# Variants of a nanobody against a bacterial DUF1330 domain-containing protein

The starting design is a 119-residue nanobody that sets all three CDRs and one framework residue against the helices, strands and loops of its target, a bacterial DUF1330 domain-containing protein. All structures and outcomes here are computed predictions, untested by experiment.

Target sequence: MTAYLIVNYDVDNPELYGEYQQGAGPALKIGTDCKLLVLDGDSTQVEGEGAGKQTVVLEFESMEKAKEIYESGEYQAVVGKRHDATSKHFAVLVNGFG

Starting design: QVQLQESGGGLVQPGGSLRLSCAASGFTIEKLWLYWVRQAPEKGLEWVSTIYGPRGTKYYKDSVKGRFTVSRDNAKNTLYLQMNSLKPEDAAQYYCATIGYEDGAKAYRGQGTQVTVSS

Folding the sequences together gives this model.
Amino acid sequence: MTAYLIVNYDVDNPELYGEYQQGAGPALKIGTDCKLLVLDGDSTQVEGEGAGKQTVVLEFESMEKAKEIYESGEYQAVVGKRHDATSKHFAVLVNGFG
Amino acid sequence: QVQLQESGGGLVQPGGSLRLSCAASGFTIEKLWLYWVRQAPEKGLEWVSTIYGPRGTKYYKDSVKGRFTVSRDNAKNTLYLQMNSLKPEDAAQYYCATIGYEDGAKAYRGQGTQVTVSS
């Protein structure tokens, strides 16, 4: 069944974030093995506190595929750059209906 | 075919101004992270400015804040860099760049436009 990676954060260091993006797109196999559904740099917080401005949503064919790609050596080699470049972040894998 | 083409470079005196353009074809720029980078002799690529998201959030390298303004015209699918109060240290080949996602995640960069600052 489809699964989604949902991430939200503020980008504090756009130069380092750019380096992350160059590696992460290919490592997450965006455009081939998952779909980029959302790339929104101006997310609106509608309740609570602490949401970042940047939201990314990736759609995978299954939870197993999503975990495989997230845990891959290729992605794990670059994810530290995102952590260092951002704040207020969370990342969740979720099941979809289909 | 996805392409980025820079223009607007030239020779200017210190304190002068230039406006760079980056025309995009083969994809829509409105929601992408768009970068200005530059390369001076003896140096690698240096990040200058970024604009991204539907509302056009903007970032600048500290040394250009207050002098450079990044913008875009979504109807023309074009990215701009207005450069005021130019200094000799700003002389470089300027490139626009992005990551496209429509046919696999790929980095794109134009061929660049030269900015020369001399008295």

Numbering is sequential along each chain and follows no antibody scheme. In CDR1, W33 rests on target V11, Y17 and Q21, while Y35 contacts target G18 and hydrogen-bonds to Q21. Framework W47 covers target P14 and E15. In CDR2, Y52 meets target G41 and Q54, R55 meets target D42, and Y59 meets target P14. In CDR3, I99 lies against target Q21 and Q22, and Y101 against target I30, L36 and L39. Binder A105 sits on target G25 and shares a backbone hydrogen bond with I30.

1. The predicted binding outcome for G104A, compared with the starting design, is a loss. G104 in CDR3 only grazes target I30 and G31, yet with alanine there the nanobody cannot be placed reliably on the target. The loop may need a backbone shape or a close approach that only glycine allows. The change is dropped.

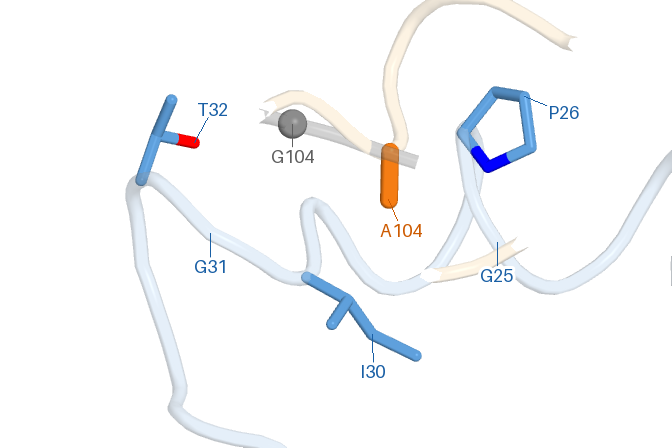
G104A beside target I30, G31 and T32, with the old side chain gray, the new one orange and target residues blue. The close-ups each come from a single predicted structure, whose polar contacts are dashed; the text goes by what most predictions agree on, which may be fewer bonds.

2. The pair T57D and G104M is predicted to underperform the starting design by a wide margin. T57 in CDR2 has no persistent target contact beforehand, and G104 only a marginal one. The variant has no dependable binding position, so contacts cannot apportion the loss, although it fits a need for glycine at 104. Neither change is kept.

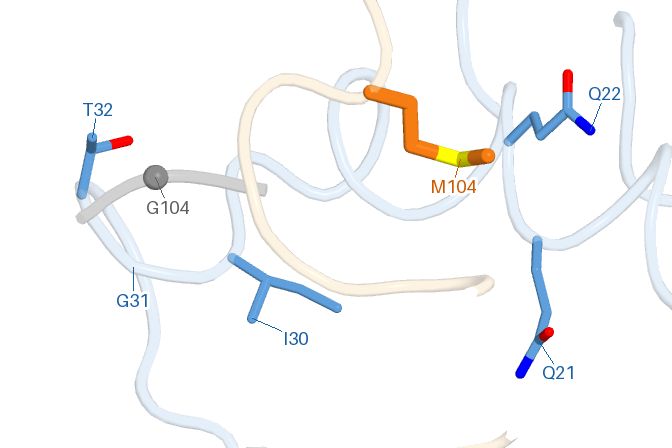
G104M, with the variant laid onto the earlier pose, near target I30, G31 and T32.

3. Variant A107E has higher predicted affinity than the starting design. A107 in CDR3 makes no lasting contact, whereas the longer glutamate just reaches target Q22, whose amide is a plausible polar partner. Binder Y35 moves its hydrogen bond from target Q21 to Q22 and leaves G18, and binder W33 leaves target V11. In CDR2, Y52 gains target L39 and T57 gains target G41. The benefit may owe as much to this resettling as to the glutamate's own contact. This becomes the best design so far.

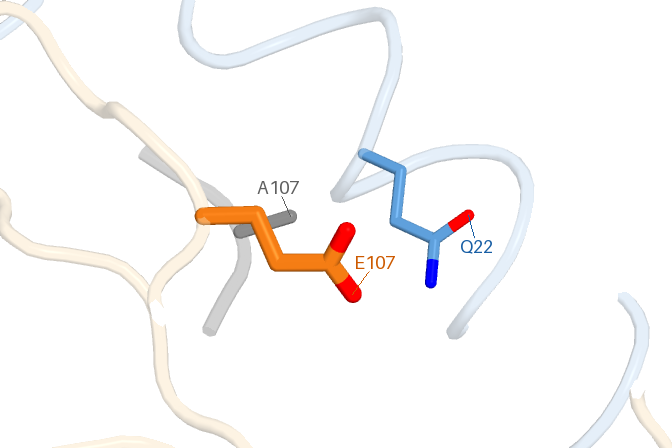
A107E and target Q22.

4. Next to the best design so far, the variant with K31R and W33I is predicted to bind better. Both changes lie in CDR1. K31 has no stable contact, while R31 brushes target L36. W33 by now lies against target Y17, Q21 and L39, and isoleucine keeps the last two. In CDR3, I99 gains contact with target Q22, Y101 with target G25 and A105 with target P26, although binder Y52 leaves target G41 and binder Y101 leaves target L39. A smaller hydrophobe at 33 may let CDR3 settle onto the helix, but the two changes cannot be credited separately. Both are carried forward.

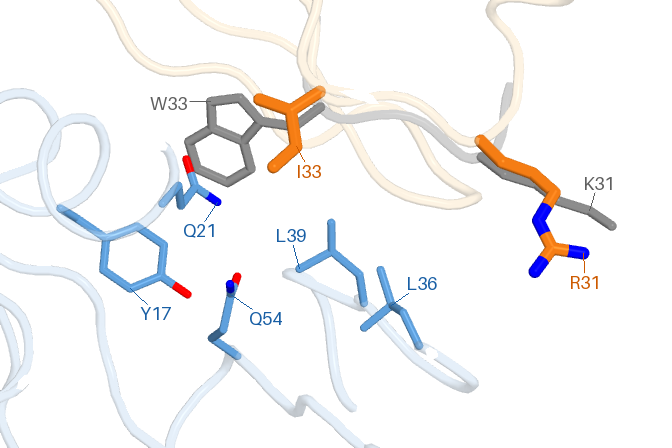
W33I and K31R with target Y17, Q21, L36 and L39.

5. For T57N, the computed verdict against the best design so far is detrimental. T57 now rests on target G41 and hydrogen-bonds to D42. Asparagine stays on G41 but bonds to its backbone instead, and binder R55 gains a salt bridge with target D42. The threonine hydroxyl seems to suit this acidic loop better than those replacements do, and T57 stays.

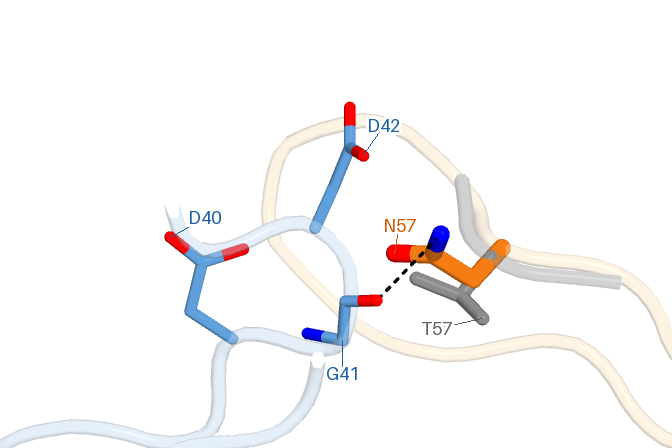
T57N beside target D40, G41 and D42.

6. R55H brings a predicted gain in binding over the best design so far. R55 in CDR2 lies against target D42 and hydrogen-bonds to its backbone, whereas histidine only skims target D40 and D42. These sparser local contacts do not explain the gain. Elsewhere, however, binder G104 acquires a backbone-to-backbone hydrogen bond with target G31, so the shorter side chain may allow CDR3 to seat better. R55H is carried forward.

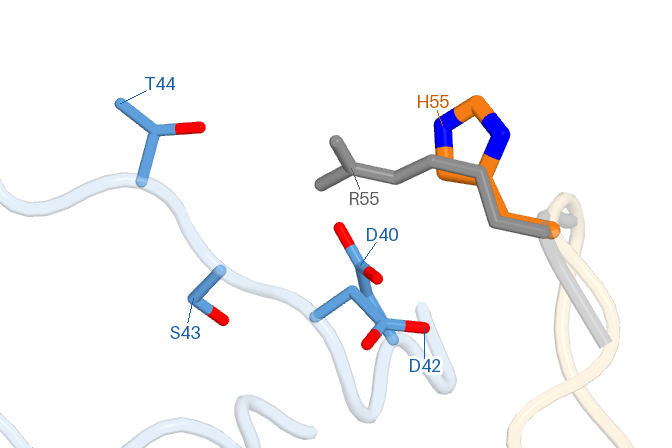
R55H with target D40, D42, S43 and T44.

7. I33L falls far short of the best design so far in predicted binding. Binder I33 touches both target Q21 and L39, while leucine retains only Q21. CDR3 also loosens: I99 leaves target Q21, E107 leaves target Q22, and G104 loses its bond to target G31. As the two side chains are equal in size, shape is the likely cause, with isoleucine's branch near the backbone fitting better. I33 is retained.

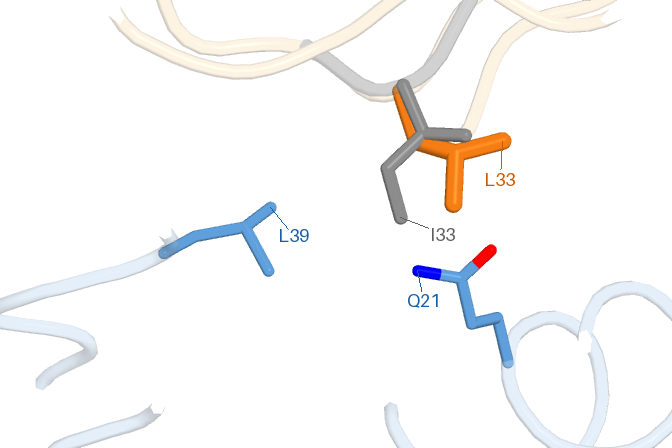
I33L with target Q21 and L39.

8. T57N, now made in the design carrying H55, has lower predicted affinity than the best design so far. Asparagine again exchanges the hydrogen bond to target D42 for one to the backbone of target G41. The same result with either arginine or histidine at binder position 55 strengthens the inference that the D42 bond matters. The change is dropped.

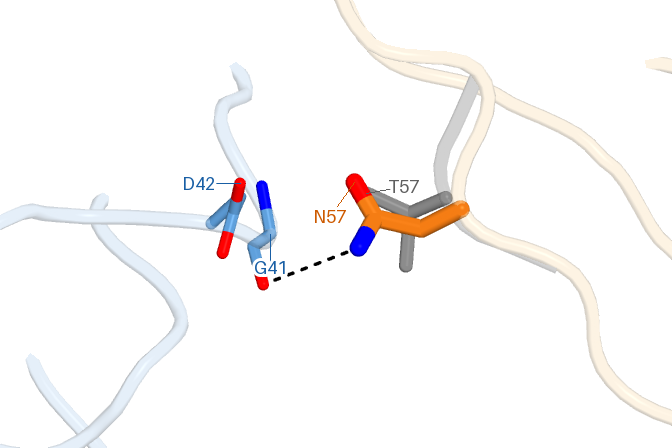
T57N beside target G41 and D42.

9. The variant with I33T and Y59D is expected to bind far worse than the best design so far. Threonine at 33 hydrogen-bonds to target Q21 but gives up the hydrophobic contact with L39. Binder Y59 had covered target V11 and P14, whereas D59 lightly touches target G25, P26 and I30, because the nanobody now sits differently. Putting polar groups in place of two hydrophobic contacts probably undermines the original arrangement, though the share of each is unknown. Neither is kept.

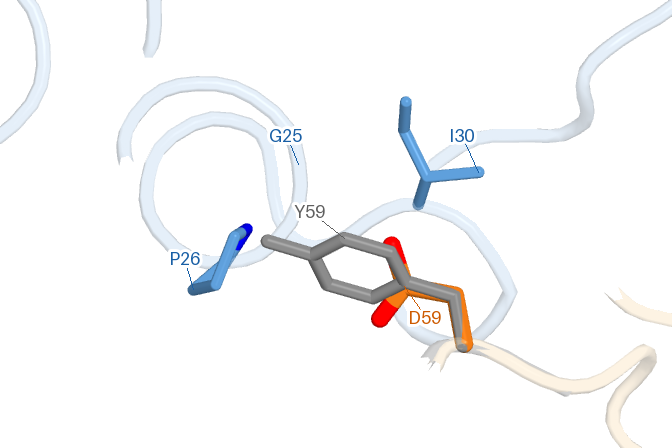
Y59D, with the old binder laid onto the new pose, near target G25, P26 and I30.

10. E107Q is computed to be detrimental relative to the best design so far. Glutamine lies against target Q22, as glutamate does, and adds a hydrogen bond to its backbone, so the contacts do not account for the loss. The side chains are nearly alike in shape, which suggests that the negative charge contributes. E107 stays.

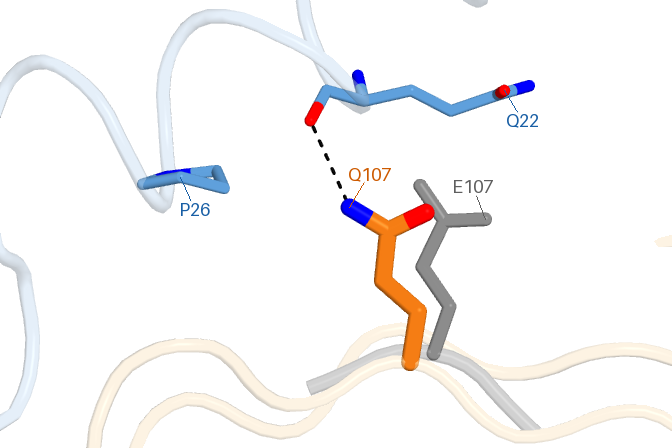
E107Q with target Q22 and P26.

11. The modelled outcome for A105I is a loss of binding against the best design so far. Binder A105 fits against target G25 and P26 and bonds to I30 through the backbone. Isoleucine holds none of these contacts, and the neighboring bond from binder G104 to target G31 also disappears. A new hydrogen bond from binder Y101 to the backbone of target Q21 does not compensate. The branched side chain is probably too bulky for so close an approach, and alanine is retained.

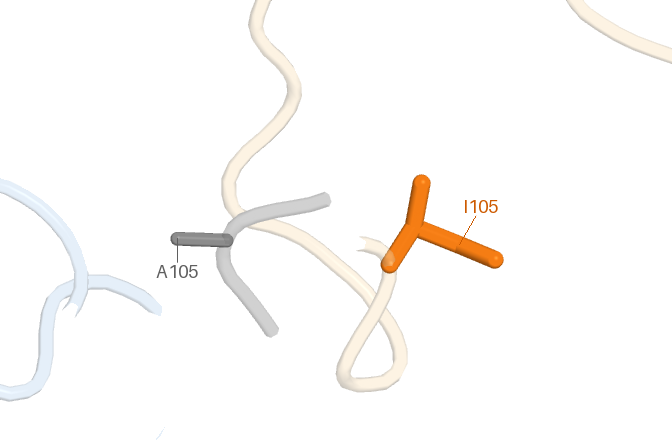
A105I, with the old binder laid onto the new pose and no target residue near enough to draw.

12. Y101L is predicted to underperform the best design so far. The tyrosine spans target I30 and L36, while leucine reaches only L36. The backbone pairing also slips: binder G104 bonds to target I30 instead of G31, and binder A105 loses its bond to I30. Binder E107 leaves target Q22 as well. The aromatic ring may both cover the hydrophobic patch and hold CDR3 in register. Y101 stays.

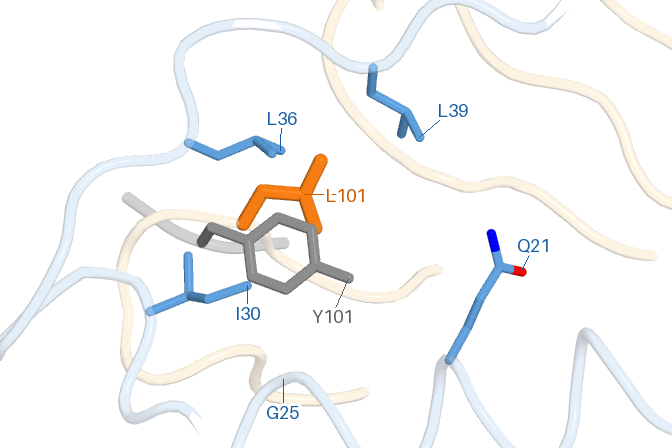
Y101L with target I30, L36 and L39.

13. Variant G104Y has far lower predicted affinity than the best design so far. Glycine's backbone bond to target G31 is lost, and the tyrosine lies on target G25 and P26. Binder A105 loses those same two partners, along with its bond to target I30. The ring appears to displace its neighbor and undo the pairing between the two loops. Together with G104A, this suggests that position 104 tolerates side chains poorly. Glycine is kept.

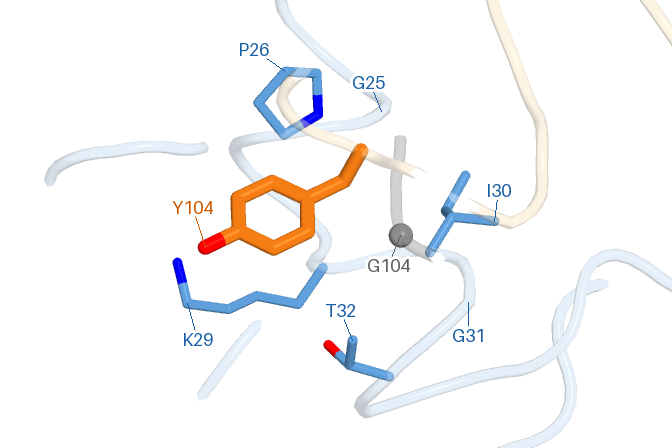
G104Y with target G25, P26, I30 and G31.

14. Next to the best design so far, T57P is expected to bind far worse. Proline remains against target G41 but has no donor for a hydrogen bond to D42. Binder Y52 loses its contact with target L39 and its bond to Q54, and binder I33 leaves target Q21. Proline's constrained backbone may distort CDR2, which would explain a larger penalty than asparagine incurs. The change is dropped.

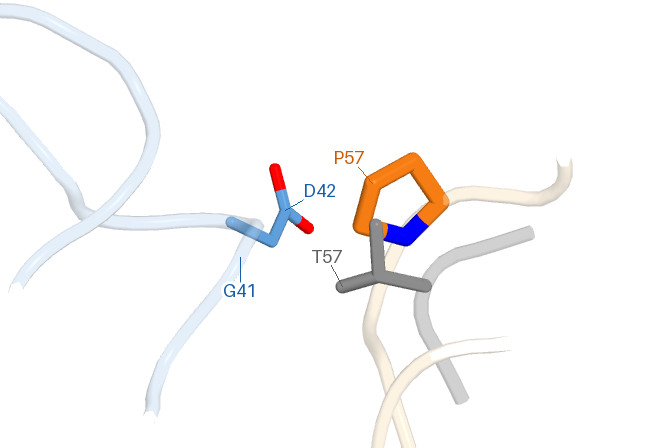
T57P beside target G41 and D42.

15. For G104M with A105K, the computed verdict against the best design so far is strongly detrimental. M104 makes no persistent contact, K105 only grazes target P26, and the backbone bonds to target I30 and G31 are both gone. Binder E107 leaves target Q22, while binder R31 gains a hydrogen bond to the backbone of target L36. The two effects cannot be separated, but the result agrees with the single changes in suggesting that this turn needs small residues. Neither is kept.

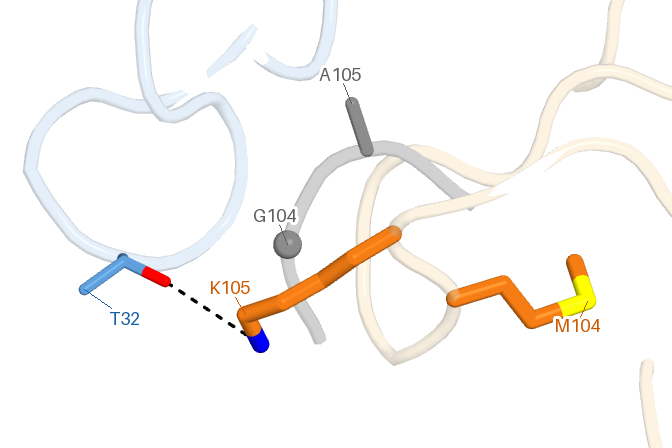
G104M and A105K, with the old binder laid onto the new pose, near target T32.

16. T57K with E107N gives a large predicted loss of binding against the best design so far. The changes remove the threonine that engages target G41 and D42 and the glutamate that rests on target Q22. No reliable placement emerges, so there are no new contacts to interpret. Other replacements of T57 and E107 are unfavorable singly, and both changes may contribute here. Both are dropped.

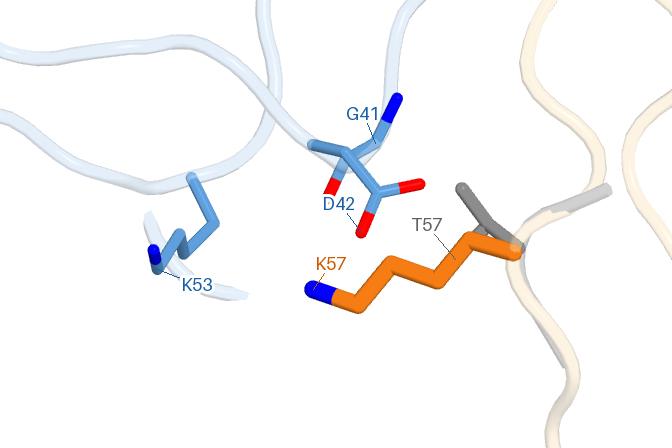
T57K, with the variant laid onto the earlier pose, near target G41, D42 and K53.

The best design overall is variant 6, which carries K31R, W33I, R55H and A107E. It ranks far above the starting design, and its interface is predicted with confidence.

Final design: QVQLQESGGGLVQPGGSLRLSCAASGFTIERLILYWVRQAPEKGLEWVSTIYGPHGTKYYKDSVKGRFTVSRDNAKNTLYLQMNSLKPEDAAQYYCATIGYEDGAKEYRGQGTQVTVSS

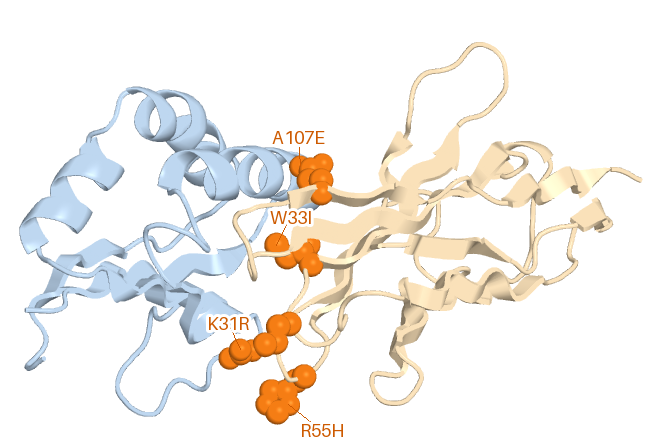
The whole final complex, with the target pale blue, the binder pale orange and the side chains that differ from the start as orange spheres.

Against this target, the predictions favor a CDR3 that lies close enough to pair its backbone with target I30 and G31. That calls for glycine at binder position 104, a small alanine at 105 against target G25 and P26, and an aromatic Y101 across target I30 and L36. Beside target Q22, glutamate at binder position 107 is preferred to alanine or glutamine.

In CDR1, the predictions favor a compact, beta-branched hydrophobe at 33, with isoleucine bridging target Q21 and L39. The separate value of binder R31 is unknown. In CDR2, they favor threonine at 57 for its hydrogen bond to target D42, and histidine over arginine at 55. Binder Y35, W47, Y52, P54, Y59 and I99 complete the modelled interface, though none is varied alone.

The changes to avoid are added bulk at binder positions 104 and 105, leucine at 33 or 101, asparagine or proline at 57, and polar replacement of I33 and Y59 together. A new hydrogen bond or salt bridge is not enough to make a variant better, as several lower-ranked variants gain one.